# Shaping a minibinder for a tRNA methyltransferase

How can a small protein cover a surface where greasy side chains lie next to charged ones? Burying hydrocarbon is favorable, but a charge stripped of water needs a new partner. This largely helical site on tRNA (cytidine(34)-2'-O)-methyltransferase from Alphaproteobacteria poses that problem to a 63-residue binder.

Target sequence: MRLALFQPAIPQNVGACIRLSACFGVELHVIEPTGFRFDDRAMKRAALDYGPLGHMTRHAGWDEFRRDCGPGRLILFTTKGATPLNDFAFRPDDTLLFGSESSGAPDFVHEAADARVVIPLQPEARSLNLSVSAGIALWEGLRSTALLPLREKVASRSGGDQGSHRATPATIRRSGC

Starting binder: QISIEEFFKNGDAESRKFLEALQEFQEAAEADDEDDDDSYKPLAEATRRLREKIRAFRESLSQ

Predicted complex (target, then binder):
Amino acid sequence: MRLALFQPAIPQNVGACIRLSACFGVELHVIEPTGFRFDDRAMKRAALDYGPLGHMTRHAGWDEFRRDCGPGRLILFTTKGATPLNDFAFRPDDTLLFGSESSGAPDFVHEAADARVVIPLQPEARSLNLSVSAGIALWEGLRSTALLPLREKVASRSGGDQGSHRATPATIRRSGC
Amino acid sequence: QISIEEFFKNGDAESRKFLEALQEFQEAAEADDEDDDDSYKPLAEATRRLREKIRAFRESLSQ
């Protein structure tokens, strides 16, 4: 599972996502341009918490990200035409993509996404902070896919003919997007 | 802000503790000022607590 930020605008949120991705042990992808310049002091503080932050990759643009982000689905977190988080079936190799704090994601990002997910909010609630949204998504992704790795290890050994049945998340259709 | 209980109403105690740690982490990260070294210690502590919640959850899955 990977975390990706599309053109993030607030340096504190990116710093929080660096720490968050290190805590989860997932790659962080930042898709430039950012609304700020990366500061070496901010990077040094992040490194002090977790040693080397070799998990973060900065991409000069969208095309570079799409070429280099690795395999798996691209899951856009958005309020536009999205599946609620609690109804979504994550995969271990999913990339969780978040748009800019101010402008979200442009149409070409929405069109490239394999799925769209929303974190449900109360009707009167404001939008979540980017790092809070990313943390909730990674936690739910970890929770839901942790059962899959355990079953996959058993299946690879025995070919899956054991009587161990547990509810798997309903497969969400991957439309030909 | 979301309703944590509503969002994870079928969740376990670990999910509630994680969300609590995540909110404390976000608050500390928001308060961190790279020009103020004293603001780093609360962020480092909140980050450590967040990592512990994630590690504890992963360990519970391997049982």
């Amino acid at each position: 599972m990977r975390l990706a930020l599309f053109q993030p605008a607030i340096p504190q949120n990116v710093g929080a996502c660096i720490r968050l991705s290190a805590c989860f042990g997932v790659e962080l992808h930042v898709i430039e341009p950012t609304g700020f310049r990366f500061d070496d002091r901010a990077m040094k503080r992040a490194a002090l918490d977790y040693g080397p932050l070799g998990h973060m990759t900065r991409h000069a643009g969208w095309d570079e990200f799409r070429r280099d982000c690795g395999p798996g689905r691209l899951i856009l977190f958005t309020t536009k035409g999205a599946t609620p988080l609690n109804d979504f079936a994550f995969r271990p190799d999913d990339t969780l993509l978040f748009g800019s704090e101010s402008s979200g994601a442009p149409d070409f990002v929405h069109e490239a996404a394999d799925a769209r997910v929303v974190i449900p909010l109360q009707p009167e609630a404001r939008s979540l902070n980017l790092s809070v949204s990313a943390g909730i998504a990674l936690w739910e992704g970890l929770r839901s896919t942790a059962l899959l790795p355990l079953r996959e290890k058993v299946a690879s050994r025995s070919g899956g003919d054991q009587g161990s049945h547990r509810a798997t998340p309903a497969t969400i259709r991957r439309s030909g997007c | 802000q979301i309703s944590i209980e509503e969002f994870f109403k079928n969740g376990d105690a670990e999910s509630r503790k994680f969300l609590e740690a995540l909110q404390e982490f976000q608050e500390a990260a928001e308060a961190d000022d790279e020009d103020d070294d004293d603001s780093y210690k609360p962020l480092a502590e909140a980050t450590r607590r967040l990592r512990e919640k994630i590690r504890a959850f992963r360990e519970s899955l391997s049982q």

All structures and changes in binding here come from computation, not experiment. Each mutant carries substitutions in the template, meaning the best binder so far.

## 1. E14A+A29S

Problem: Binder Glu14 grazes target Trp139, and binder Ala29 grazes target Ala16. What does E14A+A29S do?

Solution: It is predicted to boost binding and becomes the template. Ala14 rests against the target's Trp139, while Ser29 hydrogen-bonds to its Arg19. A methyl group plausibly suits the aromatic ring and a hydroxyl the arginine, though neither is tested alone.

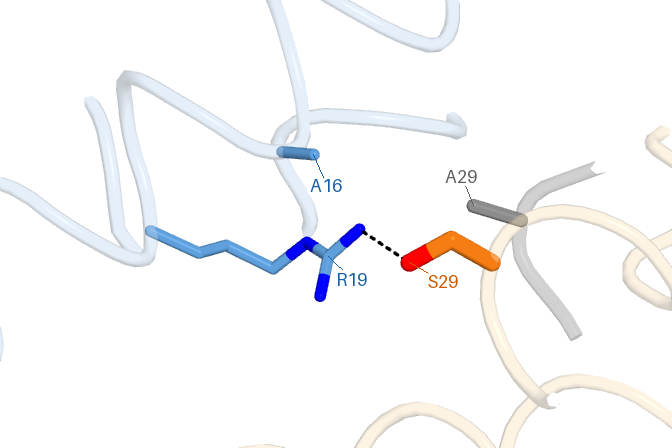
A29S beside target Ala16 and Arg19, with the old side chain gray, the new one orange and target residues blue. These views use one predicted model apiece and draw its polar contacts as dashes; only those that persist from model to model count as bonds in the text.

## 2. F7D+S15R+L22A

Problem: Binder Phe7 contacts target Asn86 and Glu140, Ser15 hydrogen-bonds to target Trp139, and Leu22 covers target Val132 and Gly135. How does replacing them fare?

Solution: This mutant is expected to be a weaker binder. Arg15 pairs with target Glu140 but also nears the like-charged Arg143, while binder Asp7 and Ala22 hardly reach the surface. Lost packing and repulsion may outweigh the salt bridge.

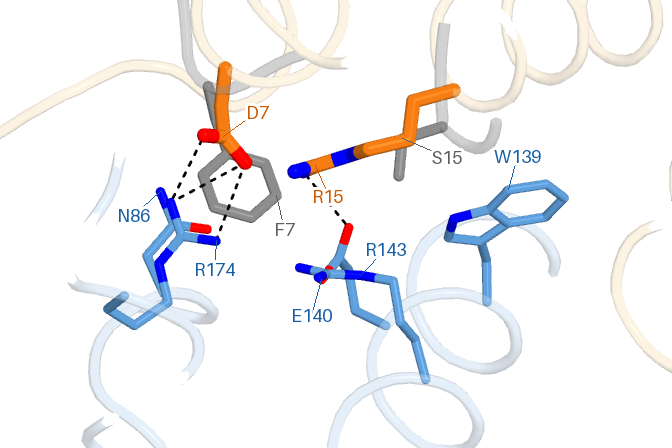
S15R and F7D near target Asn86, Trp139, Glu140 and Arg143.

## 3. S3E+L61V

Problem: Binder Ser3 touches target Leu121 and hydrogen-bonds to Gln122, while binder Leu61 meets target Ala146. Does S3E+L61V matter?

Solution: Predicted binding hardly moves, so the template stays. Glu3 contacts target Ala125 instead, and Val61 only brushes Ala146. Both ends of the binder seem to tolerate some change.

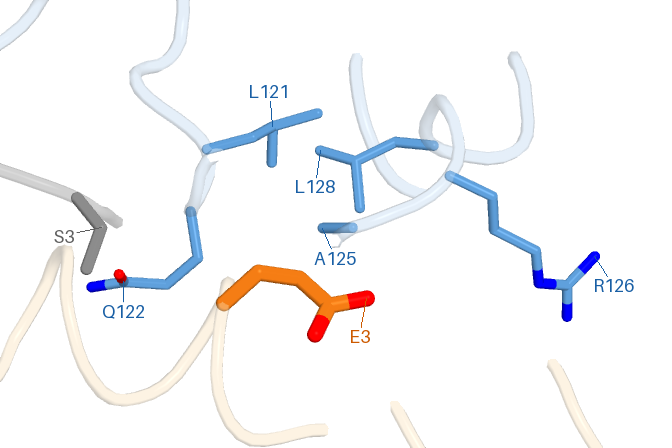
S3E near target Leu121, Gln122 and Ala125, with the old binder overlaid on the new pose.

## 4. S29W+S39E

Problem: Binder Ser29 and Ser39 hydrogen-bond to target Arg19 and Arg45, respectively. What if both grow larger?

Solution: By the model, the mutant is less likely to bind. Trp29 spreads across target residues including Ala16 and Arg19 and hydrogen-bonds to the Gln12 backbone, but Glu39 finds no lasting partner. Binder Gln26 and Asp32 also lose contacts, suggesting that the added bulk or charge disturbs the surrounding fit.

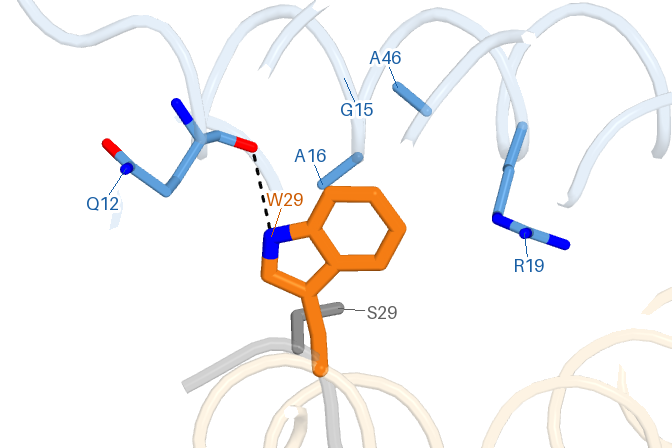
S29W among target Gln12, Gly15, Ala16, Arg19 and Ala46.

## 5. F25A+S29K+S39D+L61I

Problem: Binder Phe25 lies against target Ala16 and Arg19, Ser29 and Ser39 bond to the target arginines, and Leu61 touches target Ala146. What follows from changing all four?

Solution: The set is predicted to diminish binding sharply. No reliable bound arrangement emerges, so contacts cannot explain why. Removing an aromatic ring and placing lysine near positive Arg19 are both plausible causes.

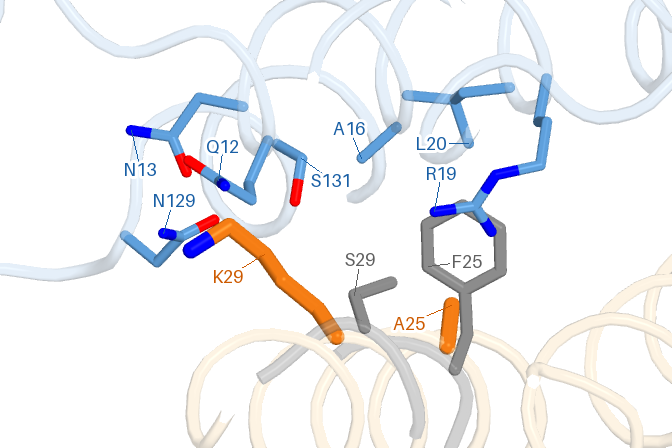
S29K and F25A near target Ala16, Arg19 and Leu20, with the mutant overlaid on the template's pose.

## 6. Q1N+S3A+D35G

Problem: Binder Gln1 skims target Pro84 and Pro120, Ser3 bonds to target Gln122, and Asp35 forms a salt bridge with target Arg41. What does shortening them do?

Solution: The mutant is expected to bind about as well and is not kept. None of the new residues holds a contact, which suggests that the old interactions contribute little.

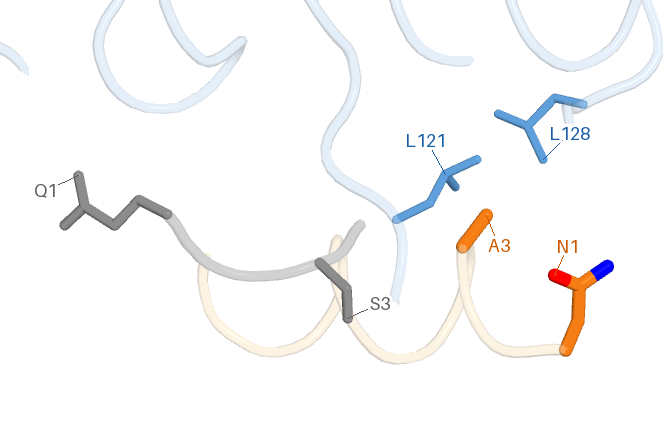
S3A and Q1N with target Leu121 and Leu128, the old binder superimposed on the new pose.

## 7. F7Y+S29N+R58I

Problem: Binder Phe7 touches target Asn86 and Glu140, Ser29 bonds to target Arg19, and binder Arg58 has no stable partner. How does this trio fare?

Solution: Modelled binding is essentially unchanged, and the template stands. Tyr7 hydrogen-bonds to target Glu140 and Arg143, Asn29 bonds to the target's Gln12 backbone, and Ile58 meets its Leu142. Hydrogen bonds lost from binder Ser3 and Ser39 may offset these gains.

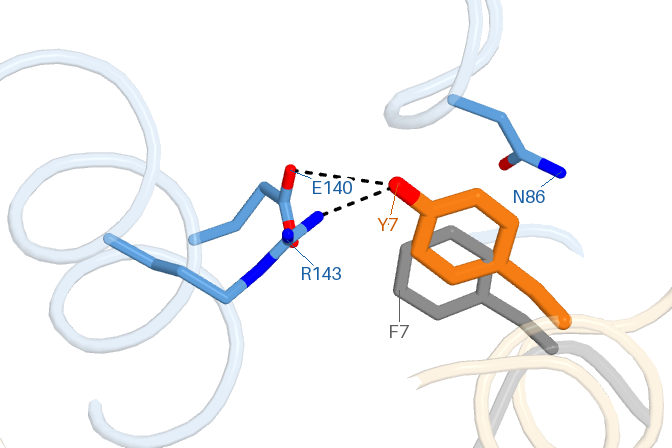
F7Y beside target Asn86, Glu140 and Arg143.

## 8. F7Y+F18L+E34K

Problem: Binder Phe18 nestles against target Phe24, Gly135 and Trp139, and binder Glu34 contacts target Ala42 and Arg45. What if they change along with Phe7, still beside target Asn86 and Glu140?

Solution: A much weaker binder is expected. Leu18 retains only Trp139, Lys34 retains only Ala42, and Tyr7 makes glancing contact. Since F7Y is tolerated in mutant 7, the likelier causes are the missing ring at position 18 and the charge reversal near Arg45.

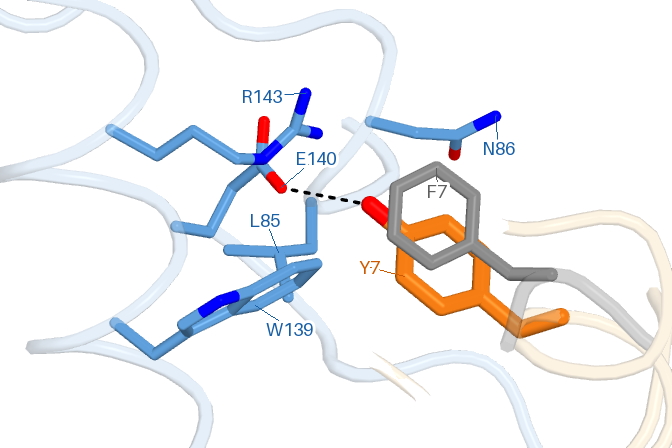
F7Y with target Leu85, Asn86, Trp139 and Glu140.

## 9. F7Y+L22F+D35G+L61V

Problem: Binder Phe7 meets target Asn86 and Glu140, Leu22 covers target Val132 and Gly135, Asp35 pairs with target Arg41, and Leu61 touches target Ala146. What does this combination do?

Solution: It is more likely to bind, by the model, and all four substitutions enter the template. Phe22 keeps the leucine's partners and adds target Leu20. Tyr7 bonds to target Glu140 and touches Leu85, Pro120 and Leu121, while binder Gly35 loses the salt bridge and Val61 stays on Ala146. Fuller hydrophobic coverage by Phe22 is an attractive explanation, since the other substitutions each appear in neutral mutants, but it is not isolated.

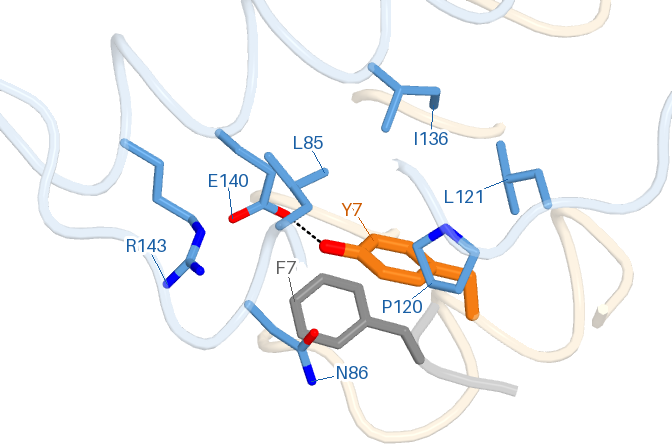
F7Y among target Leu85, Pro120, Leu121 and Glu140.

## 10. S15Q+D32A+L43V+A44E

Problem: Binder Ser15 bonds to target Trp139, Asp32 pairs with target Arg45, Leu43 contacts target Arg19 and Leu48, and Ala44 skims target Leu48 and Tyr50. Does replacing them shift binding?

Solution: No clear shift is predicted, and the template stays. Gln15, Val43 and Glu44 preserve the old contacts. Ala32 cannot form the salt bridge, but binder Asp37 picks up Arg45, perhaps compensating.

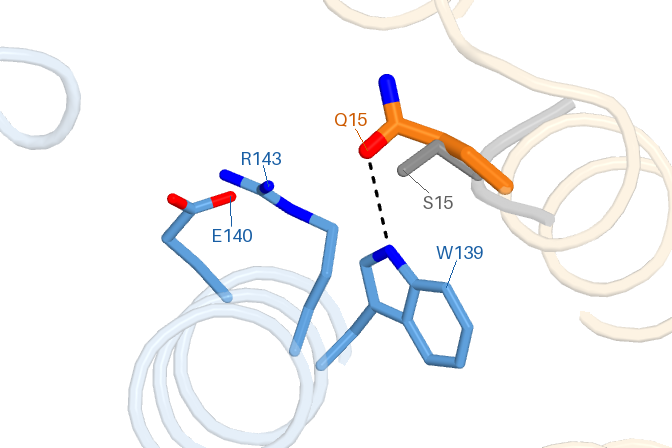
S15Q beside target Trp139, Glu140 and Arg143.

## 11. S3E+L19A+Q26M

Problem: Binder Ser3 now just brushes target Leu121, and binder Leu19 has no lasting contact. Binder Gln26 hydrogen-bonds to target Ser131 and touches Val132. What comes of changing them?

Solution: The mutant is expected to be a stronger binder and becomes the template. Met26 lies against Ser131 and Val132, while Glu3 and Ala19 hold no target contact. A flexible, nonpolar methionine may suit the valine better than an amide does, although its companions could act indirectly.

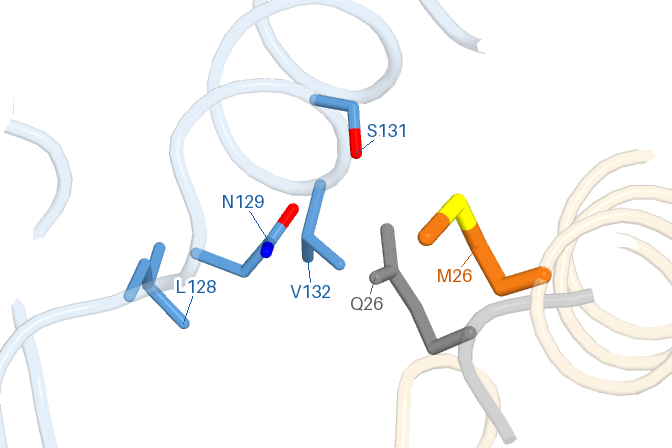
Q26M near target Leu128, Asn129, Ser131 and Val132.

## 12. K17R+S39T+A44N+V61A

Problem: In the binder, Lys17 has no steady partner, Ser39 grazes target Arg45, Ala44 grazes target Leu48, and Val61 rests on target Ala146. What do these substitutions change?

Solution: Predicted binding stays level, so none is retained. Asn44 hydrogen-bonds to target Arg19 and Tyr50, but binder Ser29 loses its bond to Arg19, possibly an even trade. Binder Ala61 makes only faint contact, and Arg17 and Thr39 none that lasts.

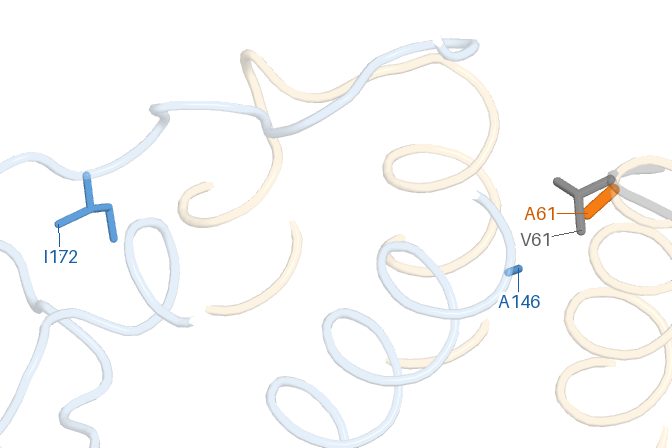
V61A with target Ala146 and Ile172.

## 13. Q1N+A44N+E45R

Problem: Binder Gln1 and Glu45 lack stable contacts, and Ala44 skims target Leu48. How does A44N fare in this company?

Solution: By the model, the mutant is about as likely to bind, leaving the template in place. Asn44 again bonds to target Arg19 and Tyr50 as binder Ser29 lets go. Binder positions 1 and 45 remain unengaged, which may explain why the charge reversal is tolerated.

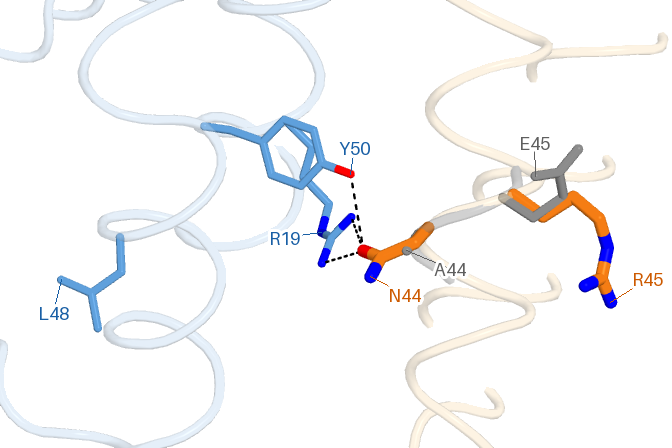
A44N and E45R with target Arg19, Leu48 and Tyr50.

## 14. Q1N+I4V+K41R

Problem: Binder Ile4 touches target Val132, whereas binder Gln1 and Lys41 have no regular partners. What do similar side chains do here?

Solution: They leave expected binding much as it is and are not adopted. The shorter Val4 scarcely reaches Val132, suggesting that this contact is a minor one.

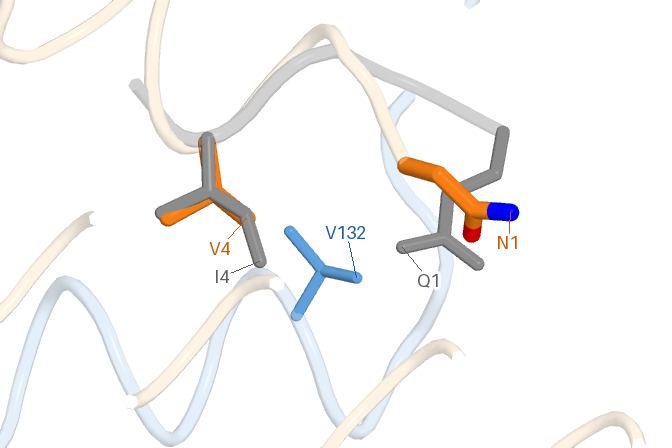
I4V and Q1N with target Val132.

## 15. I2K+D38E+A44N

Problem: Binder Ile2 leans on target Leu128, Ala44 skims target Leu48, and binder Asp38 holds no contact. What is the effect of replacing them?

Solution: Neither a boost nor a drop is predicted, so the template remains. The binder shifts position, with Lys2 and Glu38 unengaged and Asn44 bonded to target Arg19 and Tyr50. New hydrogen bonds may simply balance the lost interactions.

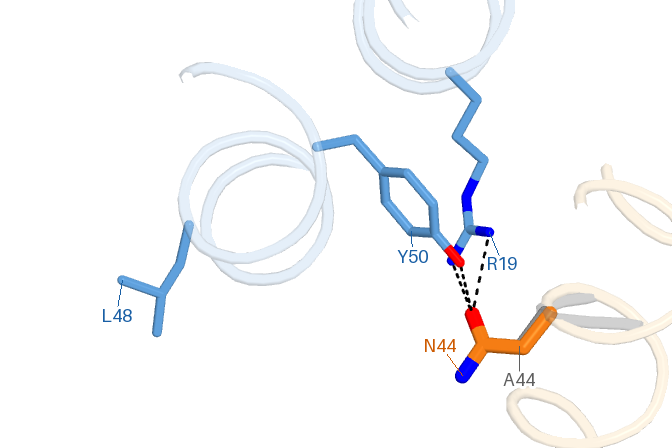
A44N beside target Arg19, Leu48 and Tyr50.

## 16. F57I+R58K+V61I

Problem: Binder Phe57 spans target Trp139, Leu142, Arg143 and Ala146. Binder Arg58 bonds to the target's Phe24 backbone and touches Leu142, and binder Val61 meets Ala146. How does this set fare?

Solution: It is predicted to diminish binding. Ile57 keeps only Trp139 and Lys58 loses the backbone bond, although Ile61 adds target Leu147. A branched side chain probably cannot cover this helix as a flat ring does, but the lysine may share responsibility.

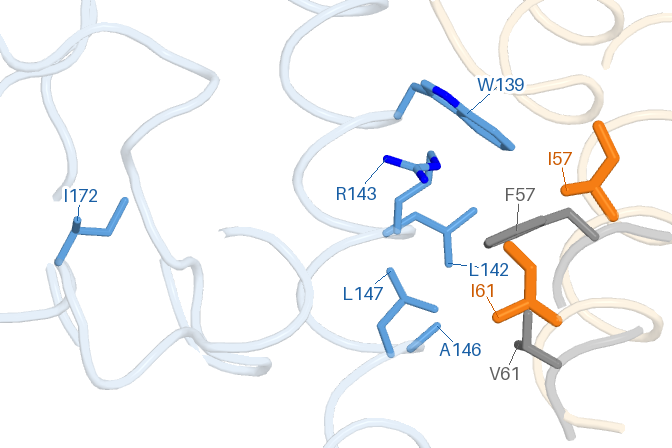
F57I and V61I along target Trp139, Leu142, Arg143, Ala146 and Leu147.

## 17. D12S+S15F+E34A+I54V

Problem: Binder Asp12 pairs with target Arg143, Ser15 bonds to target Trp139, Glu34's backbone bonds to target Arg45, and Ile54 covers target Cys23 and Phe24. What happens when all change?

Solution: Binding becomes far less likely, by the model. Ser12 and Ala34 disengage, Phe15 touches Trp139 without a hydrogen bond, and Val54 loses Cys23. Lost polar pairing and thinner packing probably add up, though their shares are unknown.

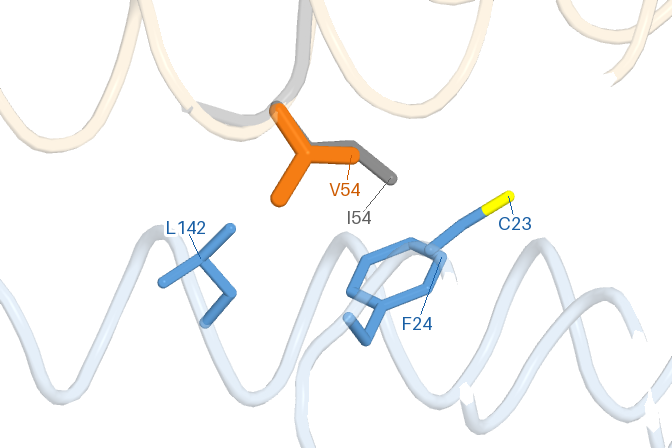
I54V near target Cys23, Phe24 and Leu142.

## What does this target want from a binder?

The best design is mutant 11, which carries S3E+F7Y+E14A+L19A+L22F+Q26M+A29S+D35G+L61V. It is expected to be a far stronger binder than the starting design, and its interface is modelled with confidence.

Final binder: QIEIEEYFKNGDAASRKFAEAFQEFMEASEADDEGDDDSYKPLAEATRRLREKIRAFRESVSQ

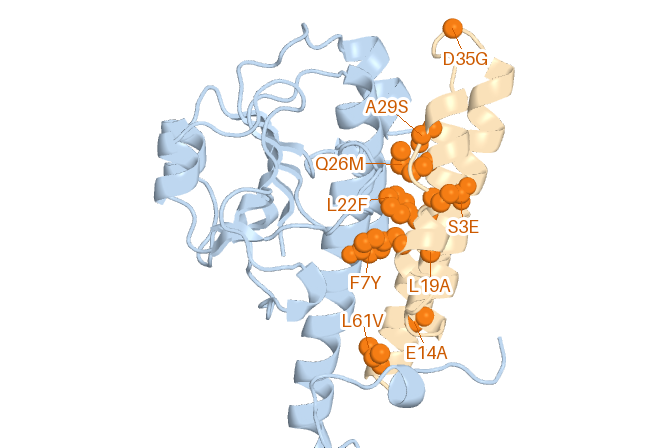
The final complex, with the target pale blue, the binder pale orange and side chains that differ from the start as orange spheres.

The predictions favor broad aromatic side chains against the target's helices. Binder Phe18 covers target Phe24 and Trp139, Phe22 covers target Leu20, Val132 and Gly135, Phe25 covers target Ala16, Arg19 and Leu20, and Phe57 lies along the target helix from Trp139 to Ala146. Binder Tyr7, Ala14, Met26 and Ile54 extend this largely nonpolar surface.

Around it, they favor matched polar groups: small hydroxyls at binder positions 15 and 29 for target Trp139 and Arg19, an acid at 12 for target Arg143, an arginine at 58 for the target's Phe24 backbone, and an acidic loop beside target Arg45.

The binder's ends appear tolerant, and extra hydrogen bonds from position 44 bring no predicted gain. The changes to avoid, judging from mutants that combine several substitutions, are shrinking the central hydrophobic residues, putting tryptophan at position 29, and placing positive charges beside the target's arginines.